Engineer: The target is a Helicobacter pylori protein annotated only as "putative", possibly a single domain of it: MAFIAFRAYRYGEENITIENLPTLEKNFFNKHNNSALEFLKESIHSKKNTEKWYKWGKTLNYLLYEYELYHNPETTLNFDGSIESIEHILPQKPDQGYSAKEKNWAKNPHVVHALGNLLLIPKNANSSLSNKPFDEKRKEYLKGSYSEKEVAKNASFGITEIQKRSEKLLDFLIARYRIVELVGENAIKAFKNALLKEIK

The starting nanobody is: EVQLVESGGGLVQTGDSLRLSCAASGSTSGIILMAWFRQAPGKQRELVARVFDGLPNLYADFAKVRFTISRDTAKQTVYLQMSSLRPEDTAVYYCAVKKLNTLYWGQGTQVTVSS

The two are predicted to dock like this:
Amino acid sequence: MAFIAFRAYRYGEENITIENLPTLEKNFFNKHNNSALEFLKESIHSKKNTEKWYKWGKTLNYLLYEYELYHNPETTLNFDGSIESIEHILPQKPDQGYSAKEKNWAKNPHVVHALGNLLLIPKNANSSLSNKPFDEKRKEYLKGSYSEKEVAKNASFGITEIQKRSEKLLDFLIARYRIVELVGENAIKAFKNALLKEIK
Amino acid sequence: EVQLVESGGGLVQTGDSLRLSCAASGSTSGIILMAWFRQAPGKQRELVARVFDGLPNLYADFAKVRFTISRDTAKQTVYLQMSSLRPEDTAVYYCAVKKLNTLYWGQGTQVTVSS
Repeated sequence: MAFIAFRAYRYGEENITIENLPTLEKNFFNKHNNSALEFLKESIHSKKNTEKWYKWGKTLNYLLYEYELYHNPETTLNFDGSIESIEHILPQKPDQGYSAKEKNWAKNPHVVHALGNLLLIPKNANSSLSNKPFDEKRKEYLKGSYSEKEVAKNASFGITEIQKRSEKLLDFLIARYRIVELVGENAIKAFKNALLKEIK
Repeated sequence: EVQLVESGGGLVQTGDSLRLSCAASGSTSGIILMAWFRQAPGKQRELVARVFDGLPNLYADFAKVRFTISRDTAKQTVYLQMSSLRPEDTAVYYCAVKKLNTLYWGQGTQVTVSS
């Protein structure tokens, strides 16, 4: 059946049967949840890996997908990375239409790779948006997911907006994965302050 | 592979309260989101409220004061407590749950609020 073959693709072509599918699905979620927990713990304790969110691969896709799902249960976004990719709202290589100030921000990995500068979008939309100015990308975001529309509510997308979205997404992740129970509230406050301070 | 059964709908008067229930059965492991939607005659379906594992409940603006969503995780049941009902709350109320990328729907339960 096409549905079972599609799930085999998502779960790495393991031997999928009706009997073992619930276990494979559970293991898939546990893998991504455990990766998220370990990354957040390490980032909070070290306070040094705040720019590596985008290198997190499918786990980042899954976390941004959960944020979308929380706000829009009817989302058509997918978490496995087959039809979605990570968009840098402020691009890594800003072209014409960006100011010298914005290009300078993009040289700072703590800004351009901040969690709040990362957005889950369809792969075909990502290739057409690329390094375009926010004014142009905003028009396409208004047609998209809850997360895209949320970003598009901003008239511009610079340091202040990246900070606000970074804190919003981090607060979501901390609550979703109960990080306070693992590291304590003081460690979280220190991490949030350090993270937001670097977005400048 | 997830089956949802809503109950608790009916005909009530303005100002009344009503409690909707939705029981999930079948392959219920891995459900992280349960929600209530409604569809009034001639309108598009709209989200009323949702529960999400580990996060605060969220409500549509019209529901924030008068409706309360809750979950019994042992029974895999979600409830919608509706109070101070108005004629504009008249709709078919649908339960939905999300498992992986699939949103499962119940058959709906009719709520009719007379003047």

Analyst: Every structure and binding outcome here is computed rather than measured.

Engineer: Numbering sequentially along each chain, can I order the nanobody swap P56D without losing binding?

Analyst: No, predicted binding drops. In CDR2, P56 hydrogen-bonds through its backbone to target Y70, whereas aspartate only grazes that tyrosine. Proline's rigidity may help position the loop.

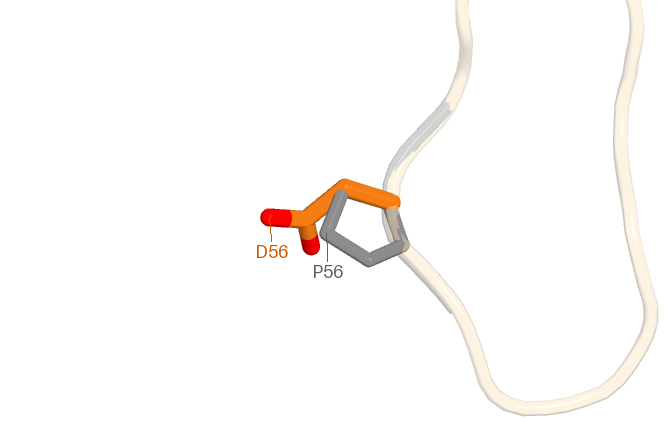
P56D, with the old side chain gray and the new one orange; target residues, blue elsewhere, are too distant to be drawn. These views use one predicted model apiece and draw its polar contacts as dashes; a bond that most other predictions lack is treated as absent in the text.

Engineer: Does the binder attach better after S29Y?

Analyst: Yes, it is predicted to attach better. This CDR1 serine has no lasting contact, but tyrosine lies against target K26 and F29 and hydrogen-bonds to target N30. Its ring and hydroxyl seem suited to this partly greasy, partly polar helix. The variant becomes the incumbent, the design to beat.

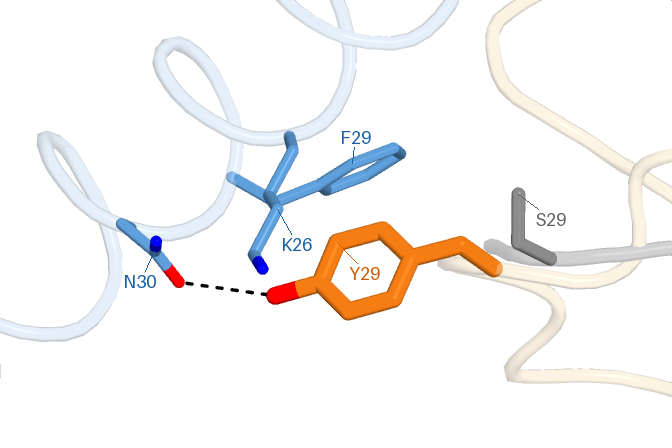
S29Y with target K26, F29 and N30.

Engineer: What is the impact of K98L?

Analyst: Strongly negative, most likely. In CDR3, K98 rests on target L69 and hydrogen-bonds to the backbone of target T75. Leucine's side chain cannot donate that bond, which may matter, but the variant yields no reliable pose to inspect.

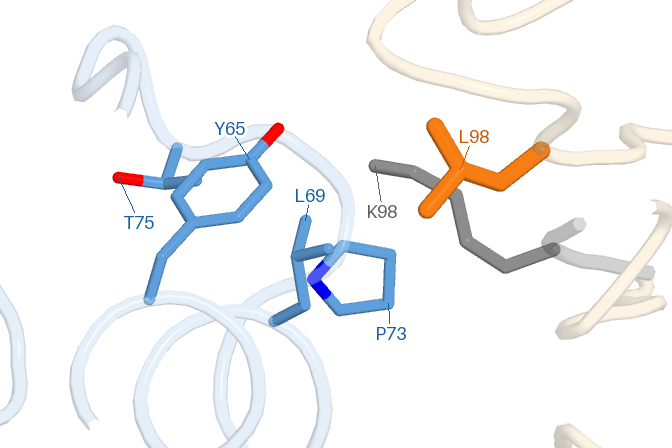
K98L with target Y65, L69, P73 and T75.

Engineer: Is R50F+N101M expected to enhance or reduce affinity?

Analyst: Expected to reduce it sharply. R50 in CDR2 hydrogen-bonds to the backbone of target Y70 and H71, and N101 in CDR3 to target N78. Both swaps remove polar groups, but with two changes and an uncertain pose, neither can be singled out.

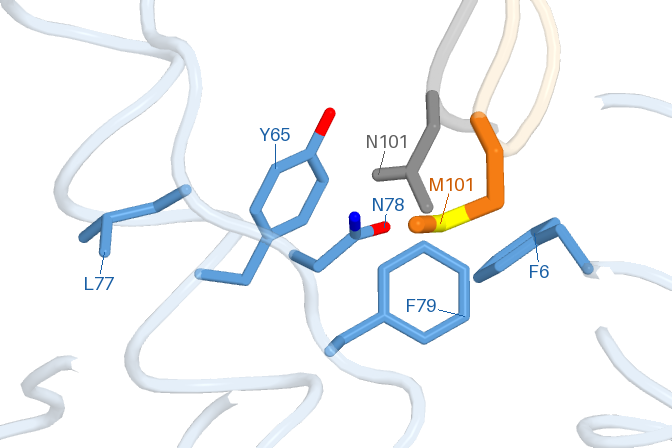
N101M, overlaid on the incumbent's pose, with target F6, Y65, L77, N78 and F79.

Engineer: Can I safely order L55I?

Analyst: No, predicted binding falls steeply. L55 in CDR2 nestles among target Y70, F172, A175 and R176. Isoleucine is equally greasy but branches nearer the backbone, so shape may be critical, though the model cannot place this variant confidently.

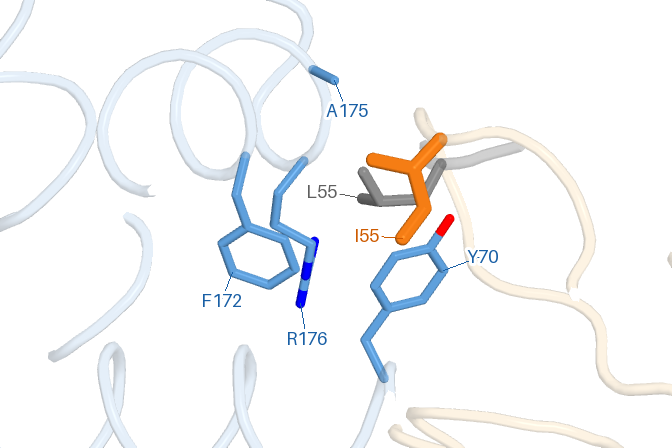
L55I, overlaid on the incumbent's pose, with target Y70, F172, A175 and R176.

Engineer: Does K98F make it attach better?

Analyst: No, it attaches far less well in the model. Phenylalanine touches target Y65 and L69 but gives up the bond to T75. Binder Y29 also leaves its helix contacts for target P22. Together with leucine, this suggests that hydrophobic contact cannot replace hydrogen bonding at position 98.

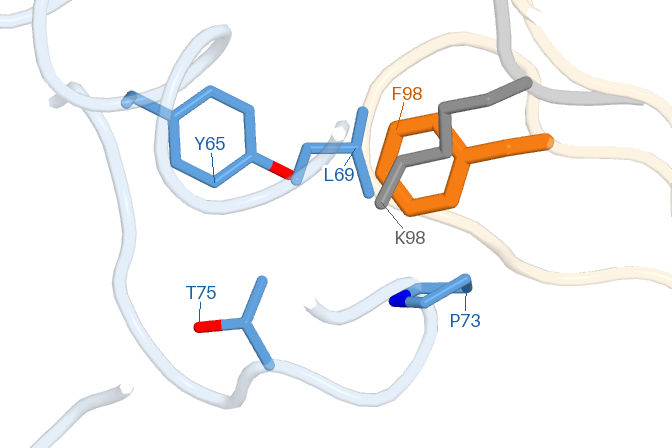
K98F with target Y65, L69, P73 and T75.

Engineer: How would you describe the impact of D53S?

Analyst: Negative, most likely. D53 in CDR2 forms salt bridges with target R176 and R178, while neutral serine merely brushes R176. Binder F52 also loses target F172, so the charge pairing may help seat the loop.

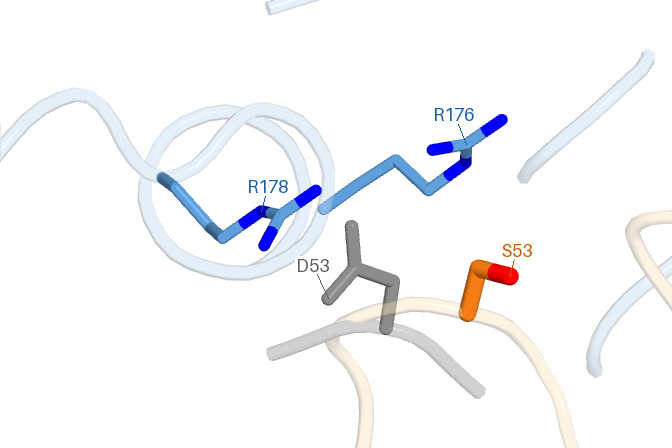
D53S with target R176 and R178.

Engineer: Is L55Y affinity-enhancing or affinity-reducing?

Analyst: Expected to be strongly reducing. No trustworthy pose emerges. Tyrosine may be too bulky for the spot leucine fills between target Y70 and F172.

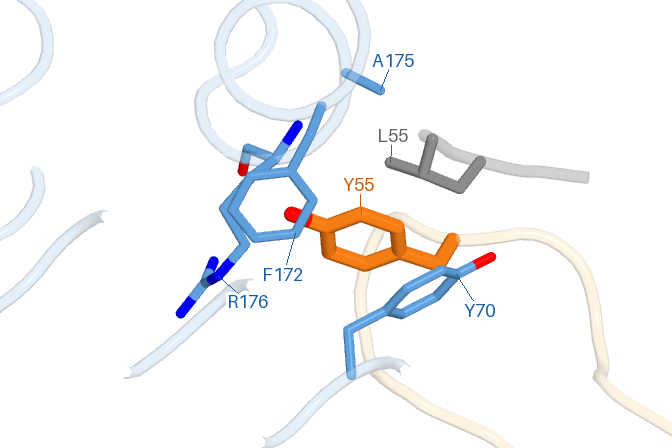
L55Y with target Y70, F172, A175 and R176.

Engineer: Can I order L33R+L55G without losing binding?

Analyst: No, binding likely drops a long way. L33 in CDR1 covers target L69 and P73, an awkward place for a charge, and glycine removes the side chain at 55 altogether. Either could be responsible, and the pose is too uncertain to say more.

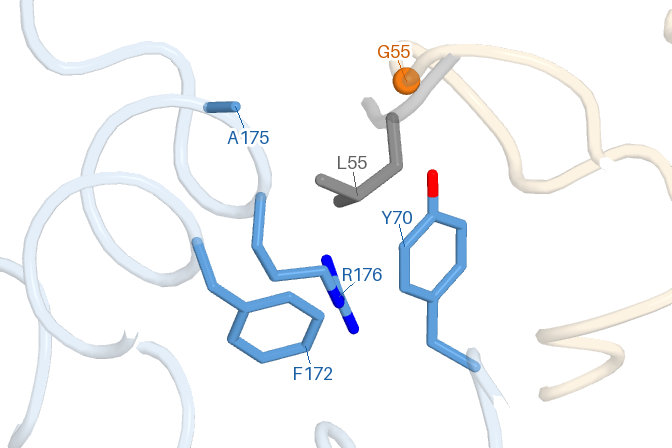
L55G, overlaid on the incumbent's pose, with target Y70, F172, A175 and R176.

Engineer: Is attachment better after D53L?

Analyst: No, it is predicted to be much worse. Leucine trades the salt bridges for contact with target L21 and a backbone hydrogen bond to R176. Binder F52 loses target F172, and binder K98 its bond to T75. As with serine, removing the acid seems to unsettle the neighbors.

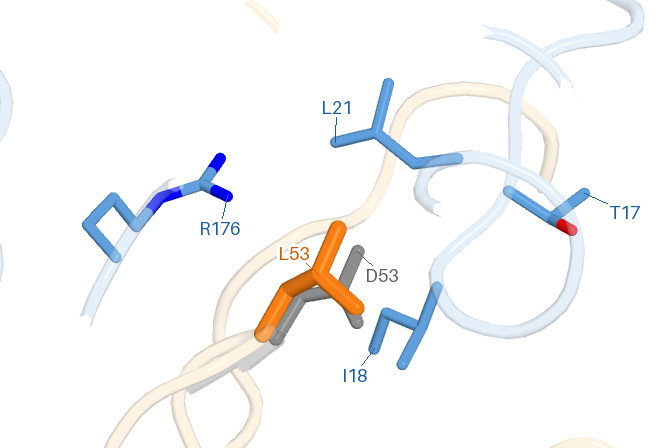
D53L with target T17, I18, L21 and R176.

Engineer: What impact does G30N+L33M have?

Analyst: Positive, most likely. In CDR1, glycine hardly reaches target F29, while asparagine sits against it and hydrogen-bonds to target N33 and Y62. Methionine keeps leucine's contacts with target L69 and P73. Binder R45 and D53 lose salt bridges to target E74 and R176 respectively, and P56 loses its bond to Y70, so those links appear dispensable here. The asparagine plausibly drives the gain, but neither swap is isolated. Both join the incumbent.

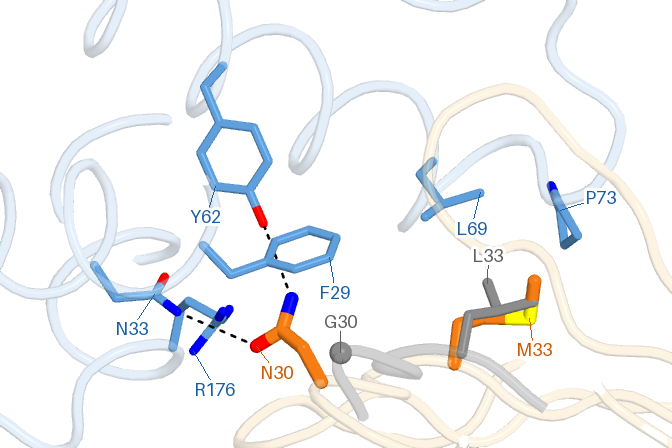
G30N+L33M with target F29, N33, Y62, L69, P73 and R176.

Engineer: Is K98N expected to raise or lower affinity?

Analyst: Expected to raise it. Asparagine keeps lysine's contact with target L69 and its bond to the T75 backbone, and adds a bond to the P73 backbone. A short amide seems well matched to this target loop. Binder I32 gains target L69 and R176, though binder L100 loses its backbone bond to Y65. This is the new incumbent.

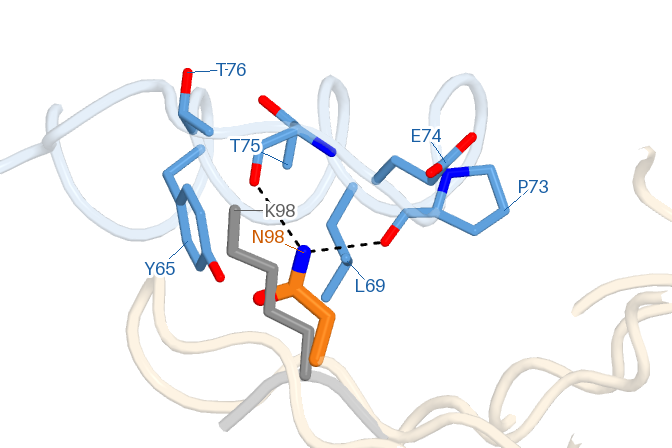
K98N with target Y65, L69, P73, E74, T75 and T76.

Engineer: Can I order Y29S+L100D and keep binding?

Analyst: No, predicted binding drops heavily. Serine surrenders the tyrosine's helix contacts. L100 in CDR3 lies against target E25, F28, F29 and F79; aspartate retains F29 but brings negative charge close to E25. Serine already fared worse than tyrosine at 29, so aspartate's share of the loss is unclear.

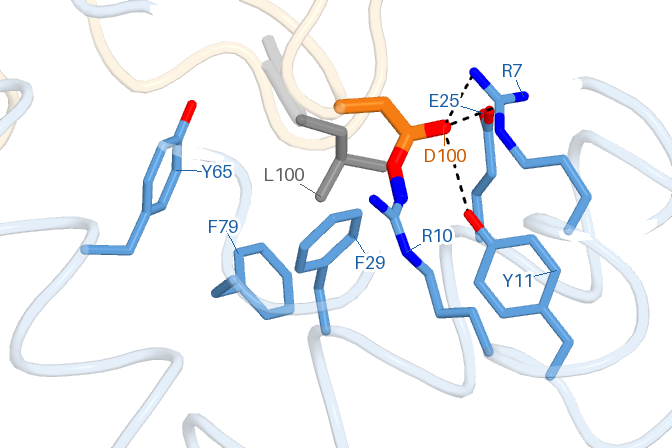
L100D with target R7, R10, Y11, E25, F29, Y65 and F79.

Engineer: Does N98R attach better?

Analyst: No, less well in the model. Arginine preserves the L69 contact and both bonds to the target backbone, so its own contacts don't explain the drop. Its length may disturb the neighbors: binder I32 loses target R176, and binder N101 its backbone bond to Y65, though other contacts appear.

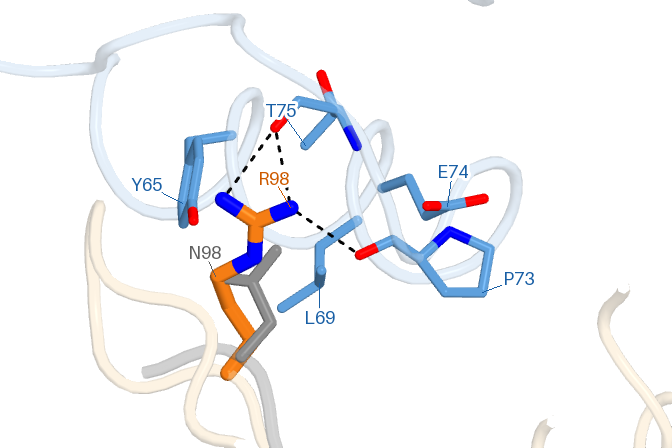
N98R with target Y65, L69, P73, E74 and T75.

Engineer: And the impact of N30Q+N101E?

Analyst: Strongly negative, most likely. Glutamine stays on target F29 but loses the hydrogen bond to target N33. Glutamate exchanges asparagine's backbone bond to target Y65 for a salt bridge with R10 and a bond to the F79 backbone. Meanwhile, binder I32 and L55 lose target R176, and binder N98 its bond to T75. These losses may outweigh the gains, but the two swaps cannot be separated.

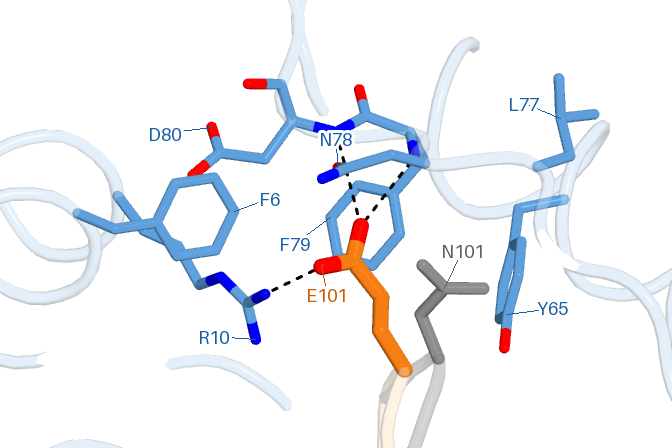
N101E with target F6, R10, Y65, L77, N78, F79 and D80.

Engineer: Which design comes out best overall?

Analyst: The one carrying S29Y+G30N+L33M+K98N, predicted to bind far better than the start, with a confidently modelled interface: EVQLVESGGGLVQTGDSLRLSCAASGSTYNIIMMAWFRQAPGKQRELVARVFDGLPNLYADFAKVRFTISRDTAKQTVYLQMSSLRPEDTAVYYCAVNKLNTLYWGQGTQVTVSS

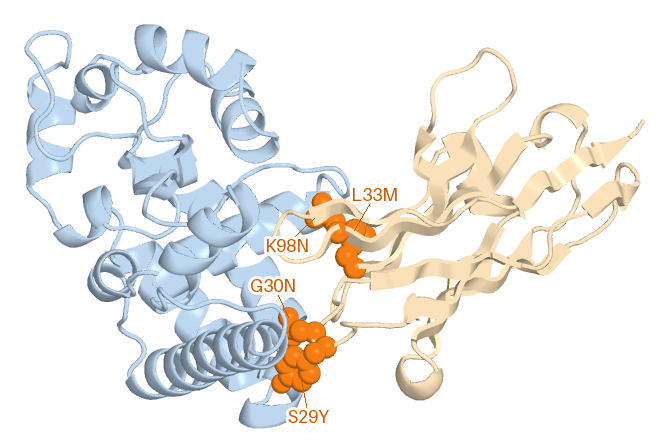
The final complex, with the target pale blue, the binder pale orange and the changed side chains as orange spheres.

Engineer: What does this target want from a binder?

Analyst: The predictions favor covering its exposed hydrophobic patches while hydrogen-bonding along their edges. In CDR1, that means tyrosine at 29 and asparagine at 30 against the helix bearing target F29, with nonpolar I32 and M33 over target L69. In CDR2, they favor P56, an acid at 53, and leucine at 55 against target Y70 and F172, alongside binder R50 and F52. In CDR3, they favor a compact hydrogen-bond donor at 98 for the backbone of target P73 and T75. Binder L100 and N101 are worth keeping, though they change only in paired swaps. Framework residues F37, R45 and L47 complete the contact with target P73 and E74.

The predictions argue against hydrophobic side chains at 98, reshaping L55, removing the acid at 53 and, less certainly, placing an acid near target E25. A new contact seems to help most when the surrounding interface stays seated.